# Designing a nanobody against an Actinocatenispora SPOR domain protein

The target, a SPOR domain-containing protein from Actinocatenispora: MTVVRGWWNGQDDPVRRQQVVIHERSGRWRVDHLGPRESYEYVSCADPRQADAEAARFLARGTGWRPLT

The starting nanobody (VHH): QVQLVEYGGGSVQAGGYLRLSCVASGSTDPILKYGWYRQAPGKERELVASITLFGITTYADSVKGRFTISRDNAKNTVYLQMNSLKPEDTAVYYCAALDLSDNPQRYWGQGTQVTVSS

Folding the sequences together gives this model.
Amino acid sequence: MTVVRGWWNGQDDPVRRQQVVIHERSGRWRVDHLGPRESYEYVSCADPRQADAEAARFLARGTGWRPLT
Amino acid sequence: QVQLVEYGGGSVQAGGYLRLSCVASGSTDPILKYGWYRQAPGKERELVASITLFGITTYADSVKGRFTISRDNAKNTVYLQMNSLKPEDTAVYYCAALDLSDNPQRYWGQGTQVTVSS
Repeated sequence: MTVVRGWWNGQDDPVRRQQVVIHERSGRWRVDHLGPRESYEYVSCADPRQADAEAARFLARGTGWRPLT
Repeated sequence: QVQLVEYGGGSVQAGGYLRLSCVASGSTDPILKYGWYRQAPGKERELVASITLFGITTYADSVKGRFTISRDNAKNTVYLQMNSLKPEDTAVYYCAALDLSDNPQRYWGQGTQVTVSS
């Protein structure tokens, strides 16, 4: 998997920490949400436009997002 | 299909240190997140520390400033440096991994005992 883009919300504790990452491999796309209280969700996507839309939905669940490198 | 094996457990006196390692095998994709959990007798398993593929770390309040999690992706290994150990740190320590496959799953090691005597 190759990271295309990612964000985290700057929180340093497991109750509030969130991370959203868009991955790509061989034309297959995936968005991972590492959510609060160690929750985890992912969505498989057919293309980068769907991946952007799913990432935006995860990002809407939090605030203070900062880019991962 | 991911197997996790913990190393480095043992007995030490309070104020001492230990370094745990956990080697992951059986995966062709990177591990998205490693975690160290611990379980003392009669207690529920609790998160100690976690680290993501991007180096973002989380620590339980009880270990913050004393424990450091790190990972070496080339060796598929996660570490826990435990300094200033207290008797309250006595537990079985488990490695956990969340894979980055097309069907991601969470995997657990069998655990390693850490005993801190006063």

The site spans target strands carrying Val3, Trp8, Gln19, Val21, His23, Arg25, Arg30, Asp32, Leu34, Tyr40 and Tyr42, and loops carrying Met1, Asp12, Pro14, Arg17, Glu38 and Pro67 to Thr69. Numbering is sequential along each chain, with no antibody scheme.

All structures and binding effects here are computed, and only experiments could confirm them. Each design makes replacements in the template, the best nanobody so far, beginning with the starting sequence, which has no dependable pose on the target.

## Design 1

What would you expect Lys33 to Glu, Leu53 to Ile and Thr58 to Ile to do to binding, if anything?

Strengthen it greatly, the prediction says. A defined pose appears, with Glu33 in CDR1 forming a salt bridge to target Arg17, which lysine would presumably repel. In CDR2, Ile53 rests on target Val3, and Ile58 on target Asp12, Asp13, Pro14 and Arg17. The three share the credit, and this becomes the template.

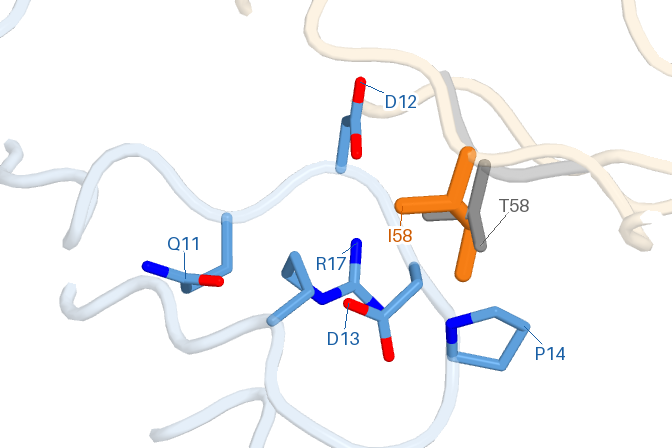
Thr58 to Ile, with the old side chain in gray, the new in orange, and target residues, including Asp12, Pro14 and Arg17, in blue. The close-ups each come from a single predicted structure, whose polar contacts are dashed; only those that persist from model to model count as bonds in the text.

## Design 2

How would you describe the impact of Ile58 to Tyr, Ser101 to Thr and Pro104 to Gln on binding?

Strongly negative in the prediction, with no reliable pose left. In the template's CDR3, Ser101 hydrogen-bonds through its backbone to target Arg30, and Pro104 lies against target Arg30, Tyr40 and Tyr42. Losing proline's rigidity may hurt, as may extra bulk at 58. The template stays.

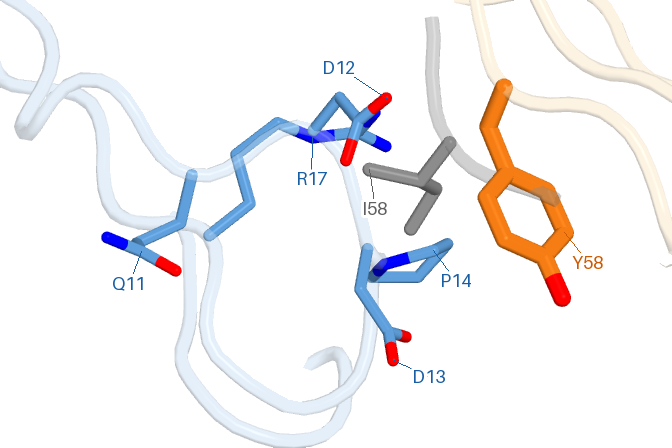
Ile58 to Tyr beside target Asp12, Asp13, Pro14 and Arg17.

## Design 3

Is Phe54 to Leu expected to raise or lower affinity?

It is expected to raise it. This CDR2 position keeps target Gly6, Val21 and Leu68, trading Val3 and Thr69 for Gln19. Elsewhere, binder Asp29, Leu32 and Asp102 gain contacts with target Met1, Tyr40 and Tyr42, respectively, while Leu47 and Pro104 lose some. The smaller side chain may let this pose settle better. Leu54 joins the template.

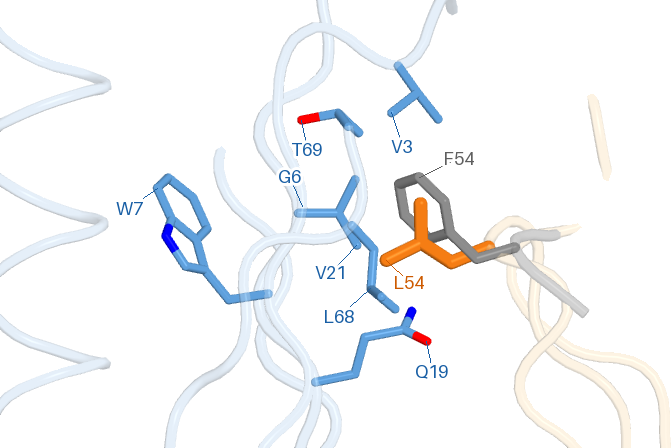
Phe54 to Leu among target Val3, Gly6, Gln19, Val21 and Leu68.

## Design 4

What might Leu54 to Phe, Ser101 to Gly and Arg106 to Asn do to binding strength?

Weaken it greatly, by prediction, leaving the pose uncertain. Phe54 undoes the last gain but allowed a pose before, which points toward CDR3. There, glycine may loosen the backbone that bonds to target Arg30, and asparagine removes a charge near target Glu38. None is kept.

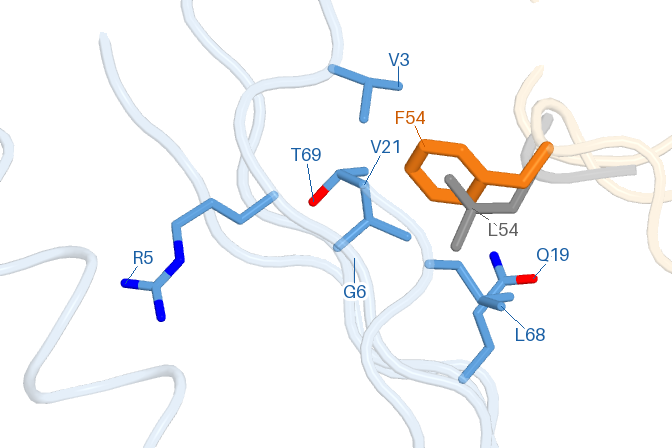
Leu54 to Phe, overlaid on the template's pose near target Val3, Val21 and Leu68.

## Design 5

What is the impact of Asp29 to Glu, Leu98 to Phe and Asp102 to Tyr?

Very negative for predicted binding, and no clear placement emerges. The template's Asp29 bonds to the backbone of target Met1 and pairs with Arg25, Leu98 leans on target Tyr40, and Asp102's backbone bonds to target Tyr42. Each replacement is larger and might disturb that fit, so the template stands.

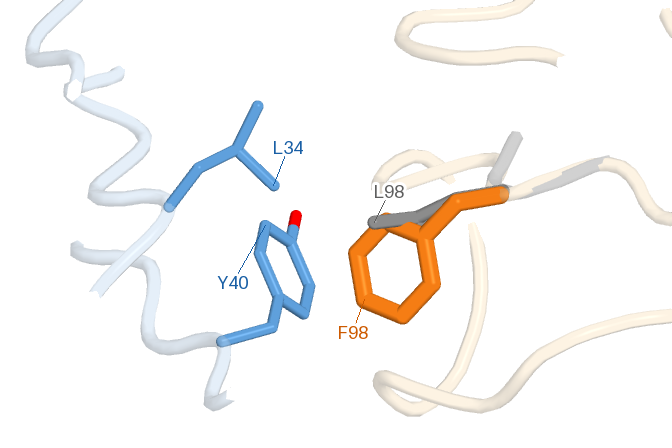
Leu98 to Phe, overlaid on the template's pose by target Leu34 and Tyr40.

## Design 6

Should Thr52 to Asn, Ile56 to Val and Ile58 to Thr enhance or reduce affinity?

They are expected to reduce it sharply, with no trustworthy pose. In the template, Thr52 hydrogen-bonds to target Gln19, Ile56 covers target Trp8 and Leu68, and Ile58 meets the target's Pro14 loop. All three replacements shed nonpolar surface from CDR2, a plausible cause. They are dropped.

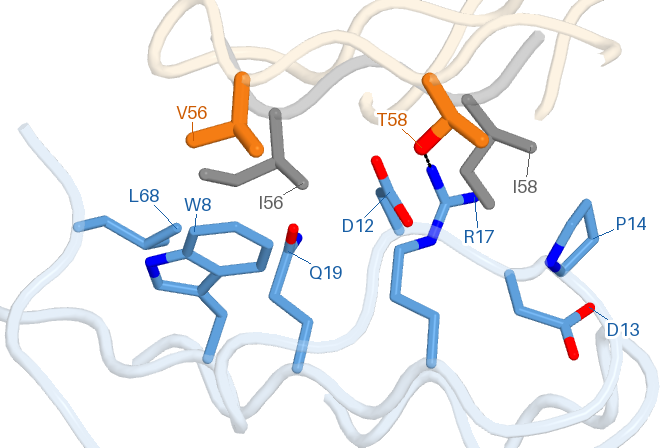
Ile58 to Thr and Ile56 to Val, with target Trp8, Pro14 and Leu68.

## Design 7

What would you expect from Glu33 to Leu, Ser50 to Gln and Leu98 to Val?

Much weaker predicted binding, without a settled pose. Leucine cannot keep Glu33's salt bridge to target Arg17, glutamine adds bulk where Ser50 only grazes that arginine, and valine has less reach toward target Tyr40. Any of these could contribute, and the template remains.

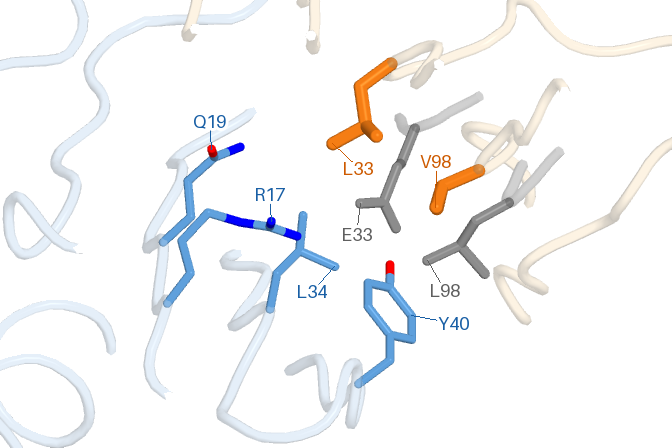
Glu33 to Leu and Leu98 to Val, with target Arg17 and Tyr40.

## Design 8

How do Asp29 to Glu, Leu32 to Arg and Ile53 to Met affect binding?

Very badly, in a prediction that finds no convincing pose. The template's Leu32 in CDR1 nestles against target Asp32, Leu34 and Tyr40, where a long charged chain may fit poorly. The other replacements alter the residues holding target Met1, Arg25 and Val3. Nothing carries forward.

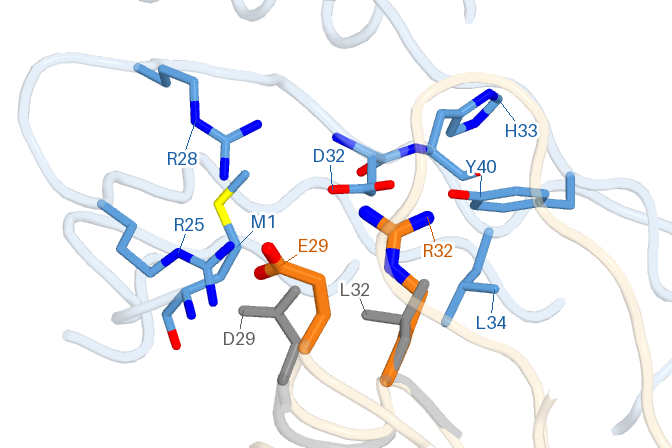
Leu32 to Arg and Asp29 to Glu, overlaid on the template's pose near target Met1, Arg25 and Leu34.

## Design 9

Are Leu54 to Val and Pro104 to Gly expected to enhance or reduce affinity?

They are expected to reduce it greatly, and the pose becomes doubtful. Valine may be too short to span target Val21 and Leu68, while glycine removes the ring lying on target Tyr40 and Tyr42 and makes CDR3 more flexible. The template is unchanged.

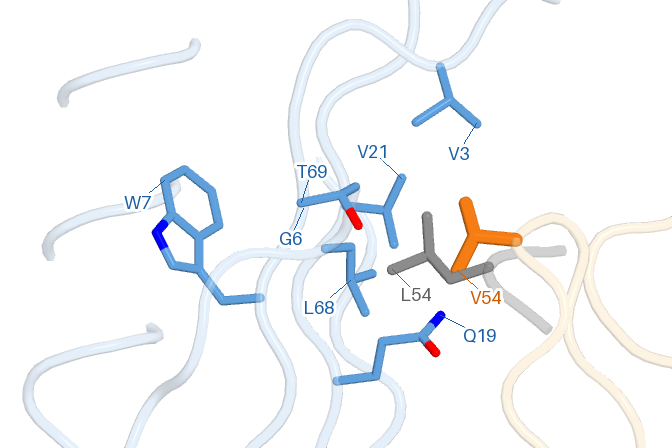
Leu54 to Val beside target Gln19, Val21 and Leu68.

## Design 10

What, if anything, would Arg106 to Asn alone do to binding?

Weaken it greatly, according to the model, which can no longer place the nanobody reliably. Arg106 only brushes target Glu38, so contacts hardly explain this, though charge attraction or loop shape may matter. This replacement could by itself account for design 4. Arg106 stays.

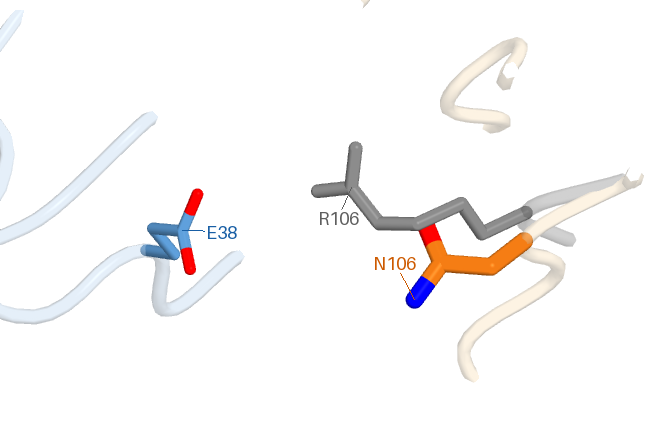
Arg106 to Asn, overlaid on the template's pose near target Glu38.

## Design 11

How would you describe the impact of Glu33 to Tyr, Ile58 to Ala and Ser101 to Gly?

Negative for predicted binding. Tyr33 exchanges the salt bridge with target Arg17 for contacts with Leu34 and Glu38, and Ala58 retains only target Asp13 and Pro14. Gly101 preserves the bond to target Arg30, so the first two look likelier causes. New hydrogen bonds from binder Ser50 apparently fail to compensate, and the template holds.

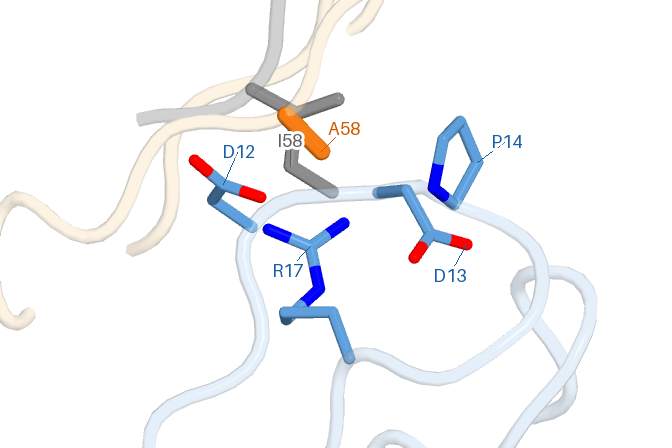
Ile58 to Ala beside target Asp12, Asp13, Pro14 and Arg17.

## Design 12

Is Asp99 to Tyr expected to raise or lower affinity?

It is expected to lower it greatly. Asp99 in CDR3 scarcely reaches target Tyr40, and tyrosine finds no lasting partner. Binder Asp29 also loses its hold on target Met1, suggesting an indirect effect through loop shape. Asp99 is retained.

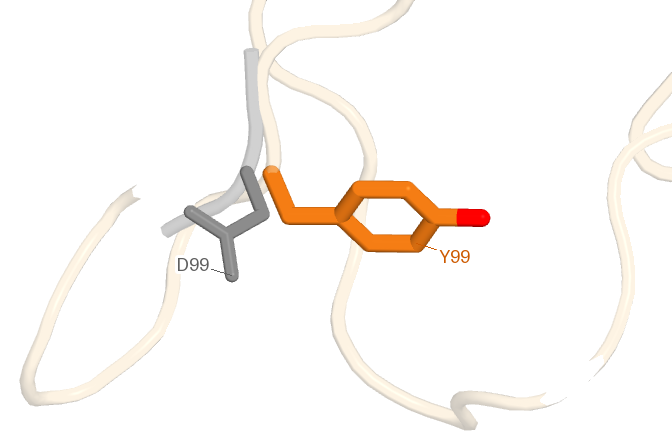
Asp99 to Tyr, with no target residue close enough to draw.

## Design 13

What would you expect Leu98 to Arg and Leu100 to Phe to do to binding?

Weaken it, the prediction says. Arg98 stays on target Tyr40 and bonds to the backbone of Glu38. Phe100 keeps leucine's contacts with target Met1, His23 and Arg30 and adds Asp32, while binder Arg106 gains a salt bridge to target Glu38. These added contacts leave the decline unexplained. Both leucines stay.

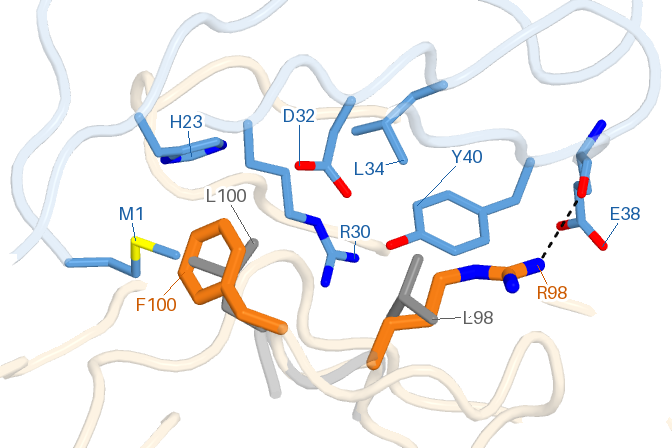
Leu100 to Phe and Leu98 to Arg, with target His23, Glu38 and Tyr40.

## Design 14

What is the impact of Leu32 to Asp, Leu54 to Glu and Leu100 to Tyr?

Strongly negative for modelled binding, and the nanobody adopts a different pose. Position 32 loses steady contact, and Glu54 leaves target Val21 and Leu68 for Thr2, although Tyr100 gains a hydrogen bond to target Gln19. Burying acids against nonpolar patches is probably costly. The template stays.

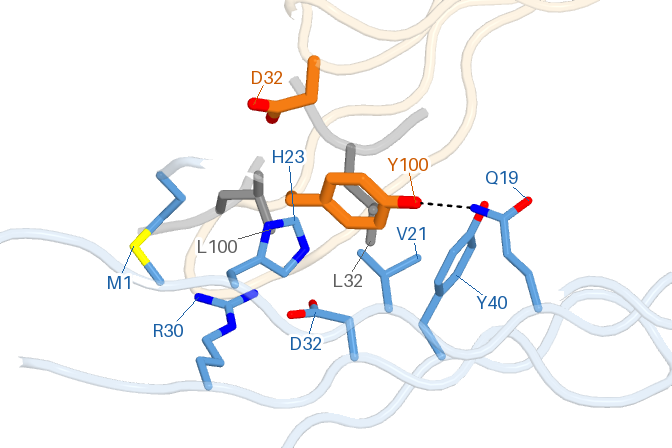
Leu100 to Tyr and Leu32 to Asp, with target Gln19, His23 and Asp32.

## Design 15

Should Leu32 to Ala, Leu100 to Asn and Asn103 to Ser enhance or reduce affinity?

They are expected to reduce it. Ala32 no longer holds target Asp32, Leu34 or Tyr40, and position 103 remains marginal to target Tyr42. Asn100 hydrogen-bonds to target Met1, His23 and Arg30, but such bonds compete with water and may not repay the lost packing. None is adopted.

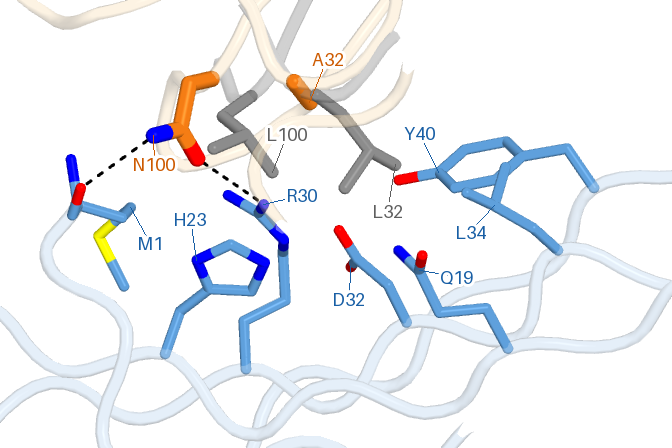
Leu100 to Asn and Leu32 to Ala, with target Met1, His23, Arg30 and Leu34.

## Design 16

What might Ser50 to Ala, Ser101 to Asp and Asp102 to Thr do to binding strength?

Weaken it greatly, by prediction, with no credible pose. Positions 101 and 102 bond to target Arg30 and Tyr42 through their backbones, so new side chains may act by bending CDR3. Alanine also removes a hydroxyl near target Arg17. The template remains.

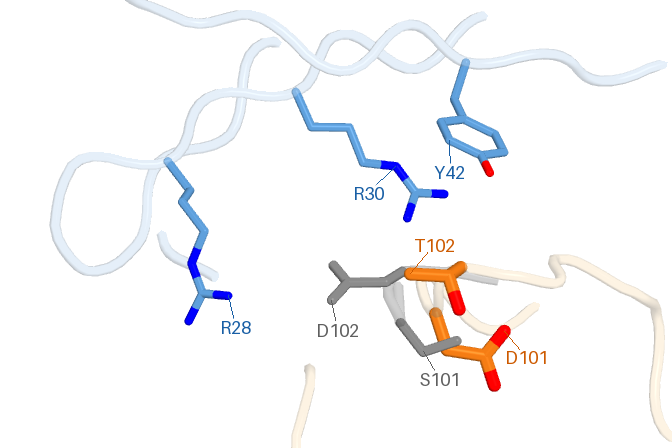
Asp102 to Thr and Ser101 to Asp, with target Arg30 and Tyr42.

## Design 17

How would you describe the impact of Leu32 to Met, Thr52 to Leu and Ser101 to Gly?

Positive for predicted binding, with a shift in pose. Leu52 leaves threonine's partners, target Gln19 and Leu34, for Trp8 and Leu68, which should suit a hydrophobic side chain. Met32 moves onto target Val21, and Gly101 keeps the bond to target Arg30. Binder Glu33 now bonds to target Gln19, and Ser50 to target Arg17. All three replacements enter the template, their separate contributions unknown.

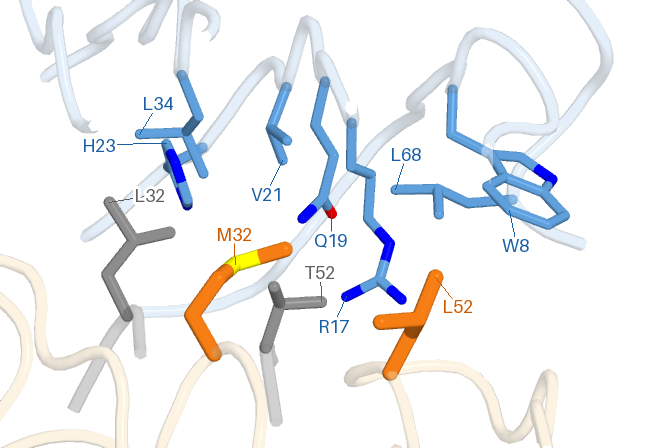
Leu32 to Met and Thr52 to Leu, with target Trp8, Gln19, Val21 and Leu68.

## Design 18

Is Leu52 to Gly expected to raise or lower affinity?

It is expected to lower it sharply. Without a side chain, position 52 loses target Trp8 and Leu68. The pose shifts, and binder Glu33 releases target Gln19. Leu52 thus appears to anchor this arrangement, and it stays.

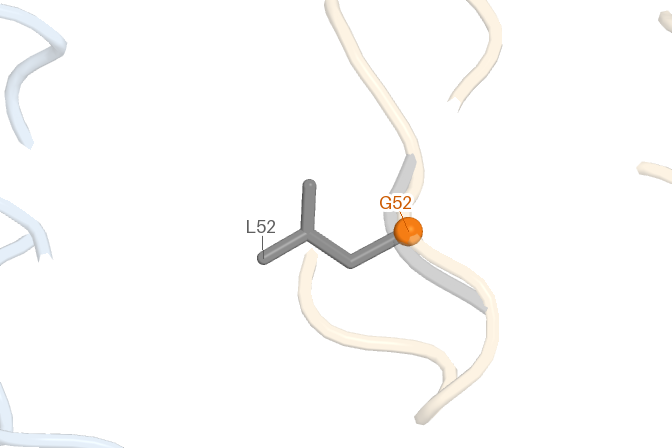
Leu52 to Gly, with the template overlaid on the new pose and no target residue close enough to draw.

## Design 19

What would you expect Leu54 to Phe and Gln105 to Met to do to binding?

Strengthen it, the prediction says. Phe54 keeps target Leu68 and Thr69 and adds Val3, while Met105, like glutamine, only skims target Tyr40. Binder Pro30 and Leu98 gain packing on target Met1 and Leu34, respectively, though Asp29 and Arg106 lose hydrogen bonds. The pose reached in design 17 may suit the ring better than design 3's did, but Met105 could also contribute. Both are kept.

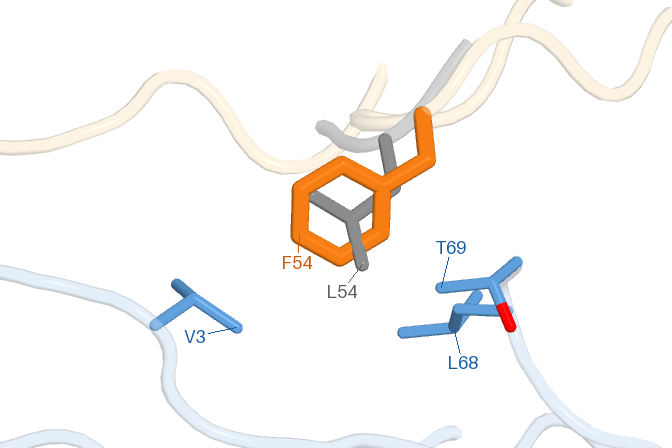
Leu54 to Phe beside target Val3, Leu68 and Thr69.

## What does this target want from a binder?

Design 19 is the best overall, with a confidently modelled interface and far better predicted binding than the start.

Its sequence: QVQLVEYGGGSVQAGGYLRLSCVASGSTDPIMEYGWYRQAPGKERELVASILIFGITIYADSVKGRFTISRDNAKNTVYLQMNSLKPEDTAVYYCAALDLGDNPMRYWGQGTQVTVSS

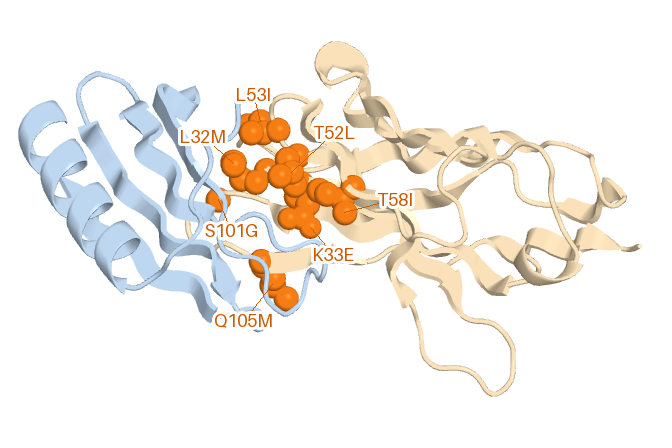
The final complex, with the target pale blue, the binder pale orange and side chains that differ from the start as orange spheres.

The predictions favor a hydrophobic CDR2. Leu52 and Ile56 cover target Trp8 and Leu68, Ile53 and Phe54 meet target Val3, and Ile58 lies on target Trp8 and Asp12. Whether position 54 prefers leucine or phenylalanine seems to depend on its surroundings. Nonpolar side chains are also favored at Met32, Leu98, Leu100 and Pro104, which surround target Leu34.

Around this packing, the predictions favor complementary charges: binder Asp29 with target Arg25, Glu33 with target Arg17, and Arg106 with target Glu38. Position 101 bonds to target Arg30 through its backbone and accepts serine or glycine.

The clearest things to avoid, each tested alone, are glycine at 52, tyrosine at 99 and asparagine at 106. Acids at 32 and 54, smaller residues at 58 and loss of Pro104 also look unfavorable, though only in combined replacements. Extra contacts do not ensure better predicted binding, and residues with little direct contact can still be important.